# Mutating a minibinder against a Eubacteriales protein

The target was a nucleotidyltransferase substrate binding protein from Eubacteriales.

Target sequence: MLQKIEHYISALAQLEQAVAIYQKSQQDALYRDGLIQRFEFTVELAWKSIKEYLEDQGSTTPIATPRAVLKEAFAAGVIQDAEEWNKIITARNITSHVYDEKTAEDVAAQICNDFLPLLKALGKFYCD

Starting binder sequence: SEEEARQRQIARLRRVVEKFQRMRERARRRIEAGDEAQLEANQEKFAFASAQIAGVKARIRQLQ

Predicted starting complex, target first:
């Protein structure tokens, strides 16, 4: 298994645990902030692992940005929901800046409800 | 430059470590204050914050 793919699968497992803890905690701020940090790391590894995968499959296209990687991934059938993946990148960019409590709550809800299924689907793709 | 971007990412992650260190310290103080009703919850928060700190520090080491 390629190195970035192994790192992604590990990060995804920790993100899944963080989601479960956050939901049980009635949205406690500590667990919310931990969830957001795990999300940032998982998304970073998502596009880096996809890049590594595509290069291993023989892609010669210069791919320098997360959105360019995702465009190529969609064309190759690695991901199915390009628009939703773009929202994942946008949310990750928001979390890398100072943000207020309402923004943190909104992003945490999106992670749990909208983004985690897509991140899990990528993990499944690597394992199938 | 790539080196400048890497250093900015390291600095940002160090600030994340500091945030979780403050949250861990708050949990520690509550445990020491003897709040028996919240003891298990505060012990869990201390452990969770500790795992986050370790994880972010590992990410910093990978960037160095």
């Amino acid at each position: 298994m390629l190195q970035k793919i192994e790192h992604y699968i590990s990060a995804l497992a920790q993100l899944e645990q963080a989601v479960a803890i956050y939901q049980k905690s009635q949205q406690d701020a500590l667990y919310r902030d931990g969830l957001i940090q795990r999300f940032e790391f998982t998304v970073e590894l998502a596009w880096k692992s996809i890049k590594e995968y595509l290069e291993d499959q023989g892609s010669t296209t210069p791919i320098a940005t997360p959105r360019a990687v995702l465009k190529e991934a969609f064309a190759a059938g690695v991901i199915q929901d390009a628009e939703e993946w773009n929202k994942i990148i946008t949310a990750r960019n928001i979390t890398s800046h100072v943000y207020d409590e309402k923004t943190a709550e909104d992003v945490a809800a999106q992670i749990c409800n909208d983004f985690l299924p897509l991140l899990k689907a990528l993990g499944k793709f690597y394992c199938d | 430059s790539e080196e400048e971007a890497r250093q900015r990412q390291i600095a940002r992650l160090r600030r994340v470590v500091e945030k979780f260190q403050r949250m861990r310290e708050r949990a520690r103080r509550r445990i020491e204050a003897g709040d028996e009703a919240q003891l298990e919850a505060n012990q869990e928060k201390f452990a969770f914050a500790s795992a986050q700190i370790a994880g972010v520090k590992a990410r910093i080491r990978q960037l160095q």

Every structure and binding outcome described here was computed rather than measured.

## 1. Candidate K19F+F48Y+Q52E

In the starting design, which served as the baseline, binder Lys19 formed a salt bridge with target Asp33. Binder Phe48 lay against target Ile21, Leu30, Tyr31 and Gly34, and binder Gln52 also met Gly34. Swapped into the baseline, these mutations severely impaired predicted binding. No reliable complex emerged, so the loss of a charge pair could not be separated from the added polarity near Gly34.

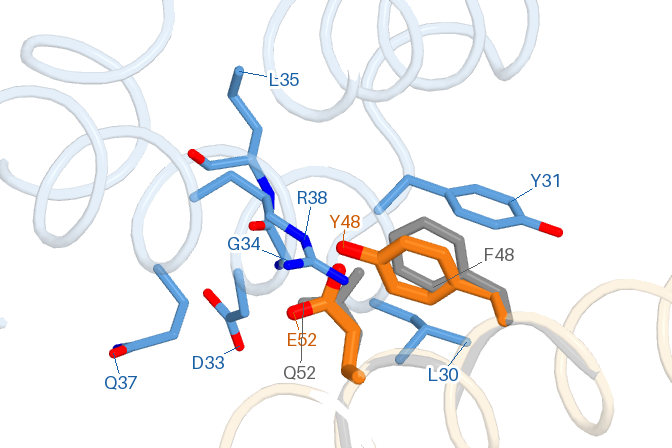
F48Y and Q52E overlaid on the baseline pose near target Leu30, Tyr31 and Gly34, with old side chains gray, new ones orange and target residues blue. In every panel, a dashed line is a polar contact in that particular model; the description keeps to bonds found in a majority of the models.

## 2. Candidate K45R

Lys45, on the binder's second helix, paired with target Asp28 and rested against Leu30 and Tyr31. With K45R, the predicted affinity fell. Arg45 only grazed Tyr31, and binder Phe20 and Phe48 both lost target Leu30. New contacts joined binder Met23, Glu44 and Phe48 to target Tyr31, Lys24 and Ala18, respectively, but did not compensate. In this background, the larger charged group apparently shifted the fit around Leu30.

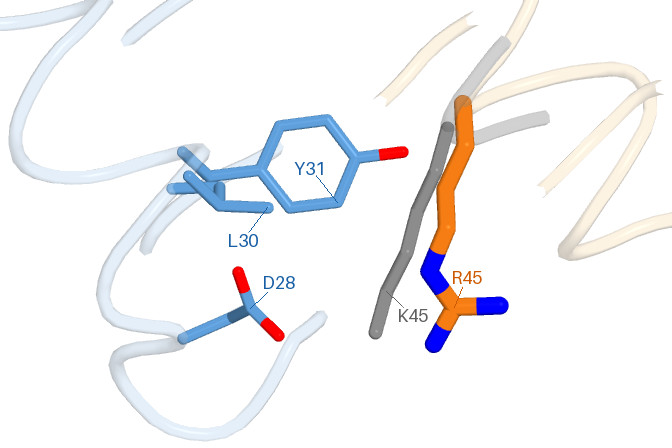
K45R beside target Asp28, Leu30 and Tyr31.

## 3. Candidate R12L+V16T

On the binder's first helix, Arg12 formed a salt bridge with target Glu40 and touched Ser96, while Val16 met target Gln37. Relative to the baseline, R12L+V16T greatly weakened the modelled association. The binder could not be placed with confidence. Leucine's lack of charge or threonine's hydroxyl in place of a methyl group could have been responsible.

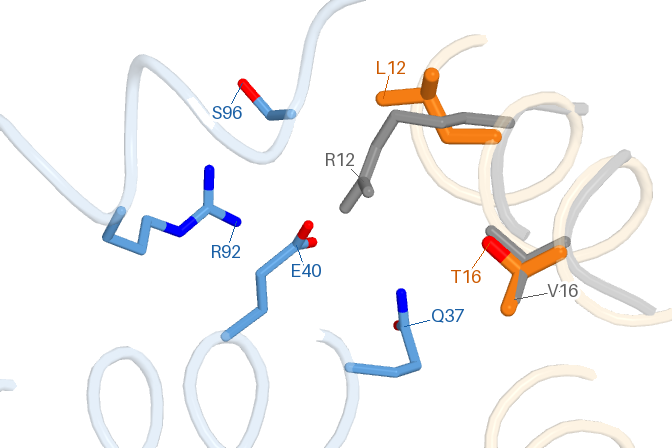
R12L and V16T overlaid on the baseline pose near target Gln37, Glu40 and Ser96.

## 4. Candidate R12Q+K19A+Q52M

Binder Arg12 and Lys19 paired with target Glu40 and Asp33, respectively, and binder Gln52 sat against target Gly34. The variant was dropped, as it was predicted to bind far worse. Its position on the target was uncertain. Removing two positive charges opposite acidic residues was a plausible cause, although no mutation was isolated.

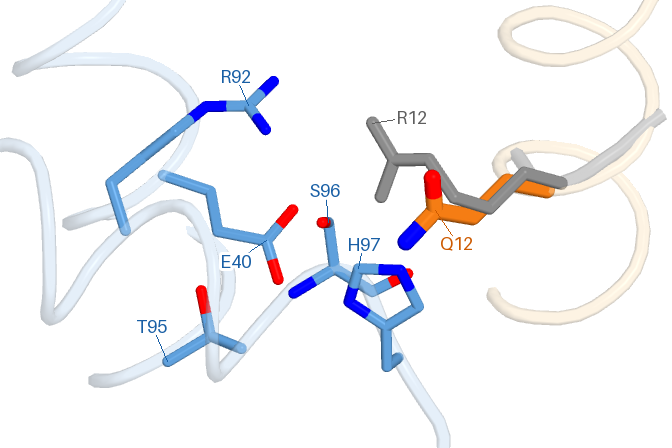
R12Q overlaid on the baseline pose near target Glu40 and Ser96.

## 5. Candidate Q9Y

Gln9, on the binder's first helix, only brushed target Glu44. The computed verdict on Q9Y was much worse binding. No dependable bound arrangement was found. The aromatic ring may have been too bulky, but the faint original contact did not explain so large a loss.

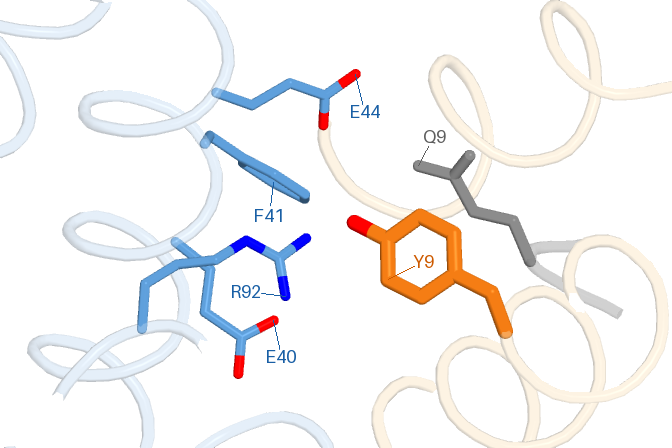
Q9Y with target Glu40, Phe41, Glu44 and Arg92.

## 6. Candidate F20W+Q52R

Binder Phe20 covered target Leu30, Asp33, Gly34 and Gln37, and binder Gln52 reached the same glycine from the other helix. When F20W+Q52R was introduced, predicted binding was sharply weakened. The model gave no trustworthy contacts. Glycine lets a partner helix approach closely, and either larger side chain might have obstructed that approach.

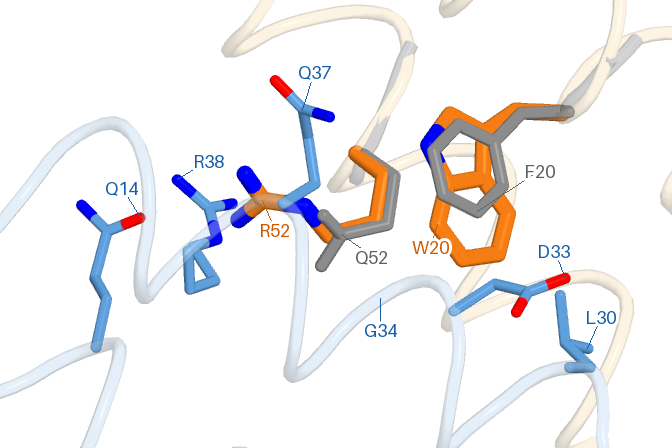
F20W and Q52R overlaid on the baseline pose near target Leu30, Gly34, Gln37 and Arg38.

## 7. Candidate E44A+K45R+R59M

Along the binder's second helix, Glu44 grazed target Tyr31, Lys45 engaged target Asp28, Leu30 and Tyr31, and Arg59 lay on target Phe41. Placed in the baseline, the three mutations badly impaired modelled binding. The complex was too uncertain to interpret. K45R had been unfavorable alone and may have contributed again.

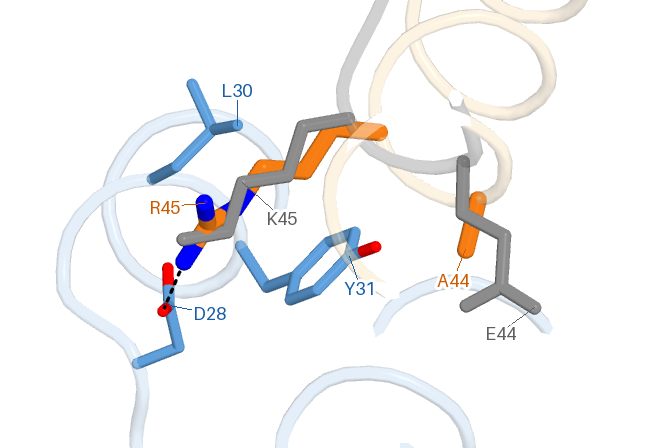
K45R and E44A with target Asp28, Leu30 and Tyr31.

## 8. Candidate Q9M+R12V+A49L

Binder Gln9 and Ala49 made only glancing contact with target Glu44 and Leu30, respectively, whereas binder Arg12 engaged target Glu40 and Ser96. With Q9M+R12V+A49L, the computed affinity fell steeply. No binding mode was well defined. This was another poor result without Arg12, although crowding by the new leucine was also possible.

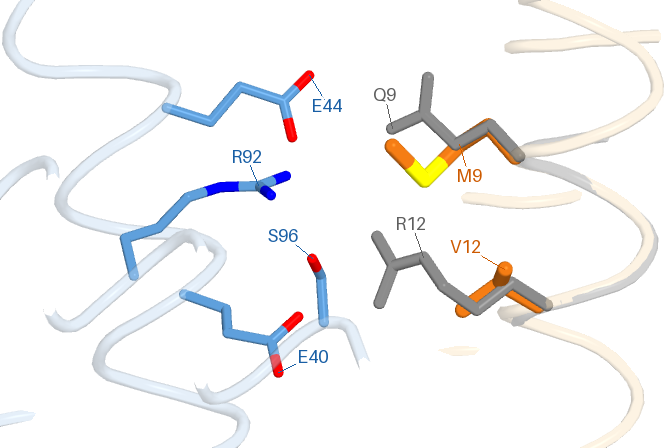
R12V and Q9M overlaid on the baseline pose near target Glu40, Glu44 and Ser96.

## 9. Candidate R12S+R59F

Binder Arg12 reached target Glu40 and Ser96, and binder Arg59 rested on target Phe41. Relative to the baseline, replacing both greatly weakened the predicted association. No convincing complex formed in the model. Any aromatic pairing with Phe41 seemingly failed to offset the removal of two arginines near an acidic surface.

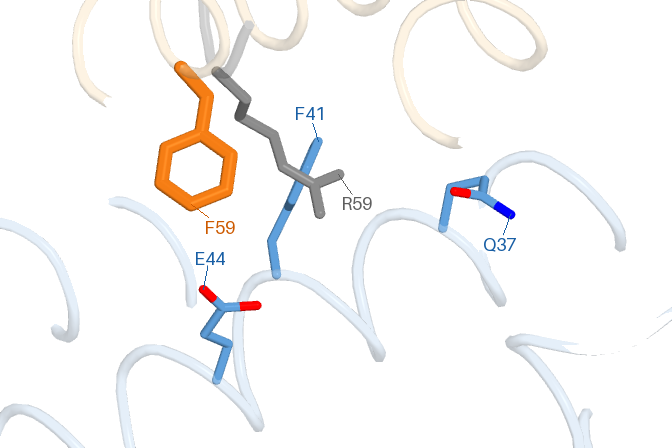
R59F with target Gln37, Phe41 and Glu44.

## 10. Candidate G55E

Gly55, in the binder's second helix, had no consistent contact with the target. The G55E variant was predicted to bind far better and was kept as the new baseline. Glu55 formed a salt bridge with target Arg38, although binder Phe48 lost target Ile21 and binder Gln52 eased away from target Gly34. The new charge pair probably drove the gain. Replacing glycine, whose flexibility disfavors helices, may also have steadied the binder.

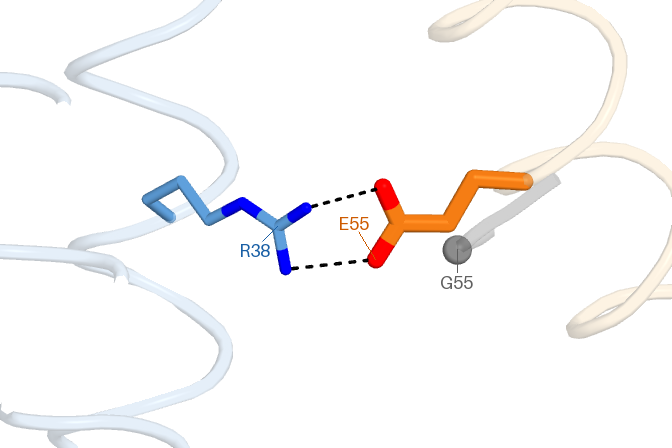
G55E with target Arg38.

## 11. Candidate V16L+F20N+E44R

Binder Val16 touched target Gln37, binder Phe20 spanned target Leu30, Asp33, Gly34 and Gln37, and binder Glu44 skimmed target Tyr31. The verdict on this combination was far poorer predicted binding. Leu16 and Arg44 kept their predecessors' contacts, but Asn20 barely reached Leu30. Exchanging a broad ring for a small polar amide therefore seemed the likeliest cause.

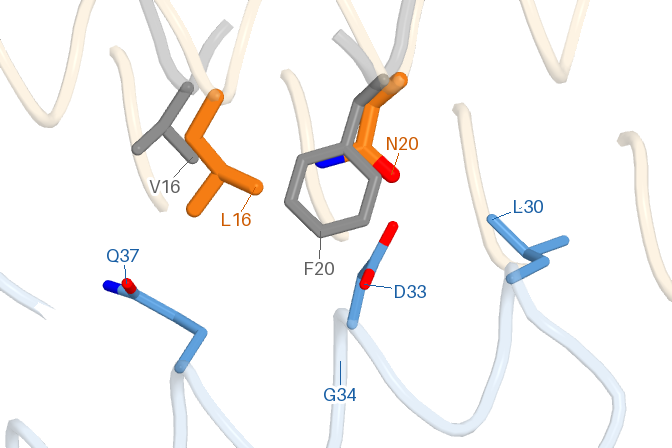
F20N and V16L with target Leu30, Asp33, Gly34 and Gln37.

## 12. Candidate F20Y

This mutation added a hydroxyl to binder Phe20, the ring lying over target Leu30, Asp33, Gly34 and Gln37. When F20Y was introduced into the baseline, modelled binding was greatly weakened. The binder no longer had a reliable placement. The site may have been too snug for the hydroxyl, a group that is also costly to remove from water.

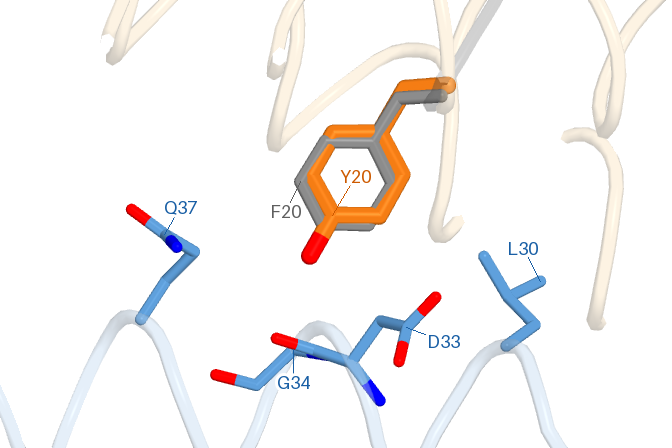
F20Y overlaid on the baseline pose near target Leu30, Asp33, Gly34 and Gln37.

## 13. Candidate M23W+K45R+V56T

Binder Met23 lay against target Ala29 and Leu30, binder Lys45 engaged target Asp28, Leu30 and Tyr31, and binder Val56 had no stable target partner. Swapped in together, these mutations boosted predicted binding, and all three joined the baseline.

Trp23 kept methionine's contacts and added a hydrogen bond to target Asp33, while binder Lys19 left Asp33 to hydrogen-bond with target Tyr99. Thr56 still lacked a steady contact. Unlike in candidate 2, Arg45 preserved lysine's interactions, suggesting that its fit depended on its neighbors. Trp23 was a plausible source of the gain, but it was not tested alone.

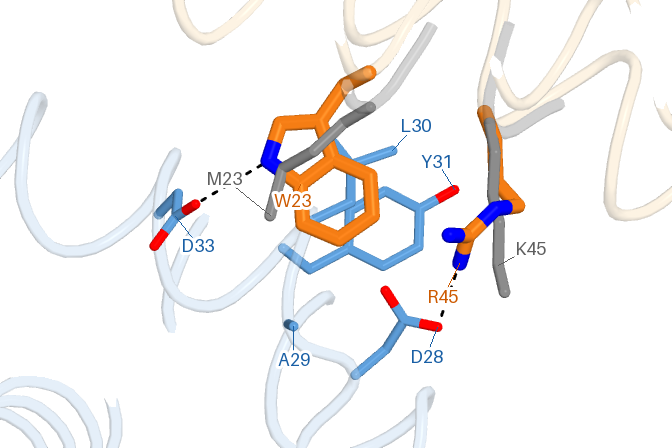
K45R and M23W with target Asp28, Ala29, Leu30, Tyr31 and Asp33.

## 14. Candidate R12Q+F20Y

In this baseline, binder Arg12 rested on target Ser96, and binder Phe20 still covered the patch around target Gly34. With R12Q+F20Y, the expected affinity dropped sharply. New contacts could not be assigned reliably. F20Y had been very damaging alone, so the result revealed little about R12Q.

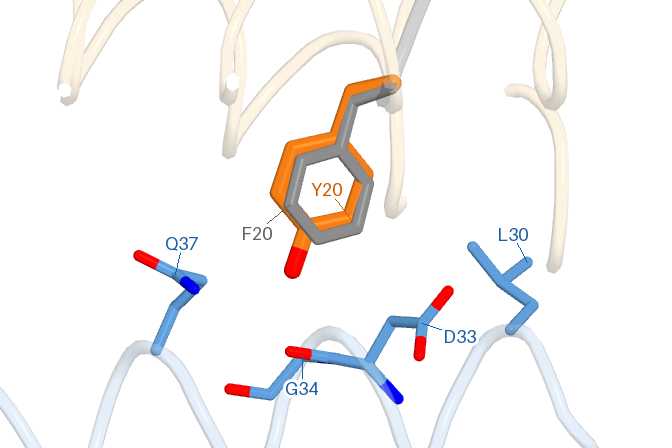
F20Y superimposed on the baseline pose beside target Leu30, Asp33, Gly34 and Gln37.

## 15. Candidate F20Y+Q52R

Binder Phe20 lay across target Gly34 and its neighbors, while binder Gln52 lightly touched target Gly34, Gln37 and Arg38. Relative to the baseline, the pair severely weakened the computed association. The binding mode was again unresolved. The hydroxyl could have sufficed, and a positive charge near Arg38 may have added repulsion.

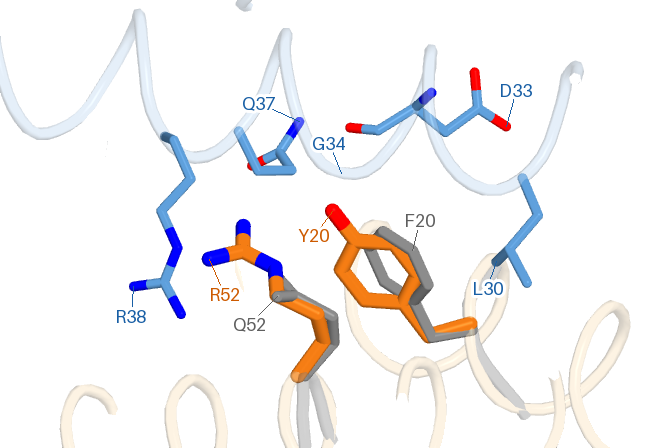
F20Y and Q52R overlaid on the baseline pose near target Gly34, Gln37 and Arg38.

## 16. Candidate W23Y+Q52L

Binder Trp23 contacted target Ala29 and Leu30 and hydrogen-bonded to Asp33, whereas binder Gln52 only skimmed target Gly34, Gln37 and Arg38. The variant was predicted to bind better and was kept as the baseline.

Tyr23 retained tryptophan's interactions and also pressed against Asp33, and Leu52 settled onto Gly34 and Arg38. Binder Lys19 regained its salt bridge with Asp33, binder Phe48 reached target Ala18, and binder Arg59 paired with target Glu40. Leucine probably suited the exposed glycine and the aliphatic stem of Arg38, while the smaller ring may have made room for Lys19. Neither mutation could be credited separately.

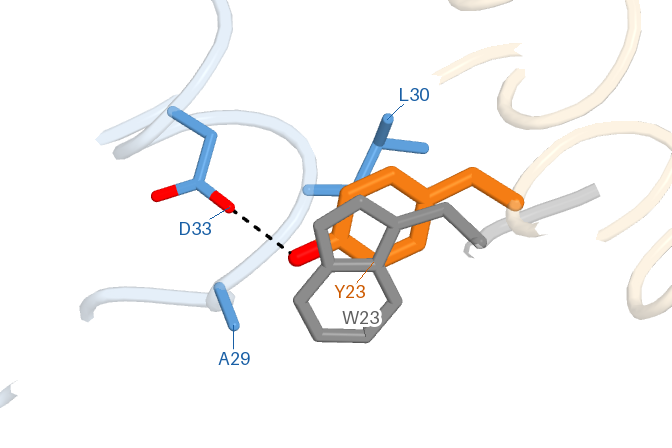
W23Y with target Ala29, Leu30 and Asp33.

## 17. Candidate F20Y

Now accompanied by Tyr23 and Leu52, binder Phe20 still contacted target Leu30, Asp33, Gly34 and Gln37. The predicted verdict on F20Y in this setting was much weaker binding. Tyr20 kept Leu30 and Asp33 and hydrogen-bonded to the Gly34 backbone, but no longer packed against Gly34 or Gln37. Binder Arg12 also gained a hydrogen bond to the backbone of target Ser96. These bonds apparently could not repay the lost close packing.

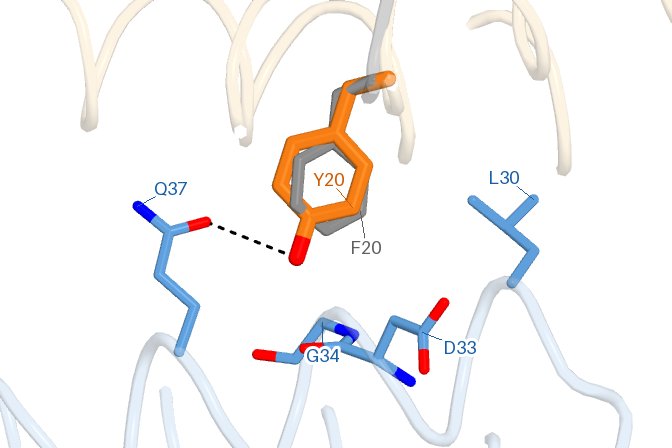
F20Y with target Leu30, Asp33, Gly34 and Gln37.

## 18. Candidate A41I+R59A

Binder Ala41 grazed target Tyr31, and binder Arg59 formed salt bridges with target Glu40 and Glu44 while lying on Phe41. When A41I+R59A was introduced, predicted binding was essentially unchanged, and the baseline was retained. Ile41 made no lasting contact, and Ala59 kept only Phe41. Binder Leu52 picked up target Gln37 as binder Phe20 lost it, and binder Thr56 met Phe41. Either the salt bridges contributed little or the new packing offset their loss.

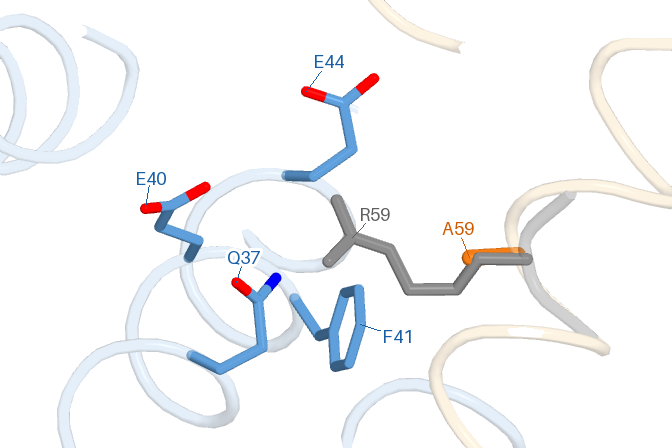
R59A with target Gln37, Glu40, Phe41 and Glu44.

## The final design and what the predictions favored

The best design was candidate 16, which carried M23Y+K45R+Q52L+G55E+V56T relative to the start. It had a confidently modelled interface and was predicted to bind far better than the starting binder.

Final binder sequence: SEEEARQRQIARLRRVVEKFQRYRERARRRIEAGDEAQLEANQERFAFASALIAETKARIRQLQ

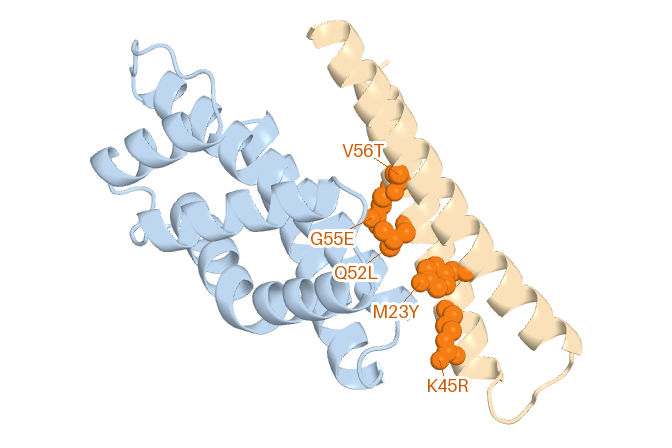
The final complex, with the target pale blue, the binder pale orange and side chains that differ from the start shown as orange spheres.

The predictions favored a closely fitted nonpolar center over target Leu30 and Gly34, supplied by binder Phe20, Phe48 and Leu52, with Val16 alongside on target Gln37. At binder position 23, they favored an aromatic side chain able to hydrogen-bond to target Asp33, although the gains at positions 23 and 52 came only in combinations.

Around that center, they favored complementary charges. The clearest case was binder Glu55 opposite target Arg38. Positive side chains at binder positions 12, 19 and 45 faced target Glu40, Asp33 and Asp28, respectively, though arginine at 45 fitted only in some backgrounds. Binder Arg59 appeared more dispensable, despite its salt bridges.

Above all, the predictions favored leaving binder Phe20 intact: tyrosine alone was very damaging, and candidates with asparagine or tryptophan there also fared poorly. They likewise argued against tyrosine at binder position 9 and, on the weaker evidence of combined mutations, against replacing Arg12 or placing a charge at position 52.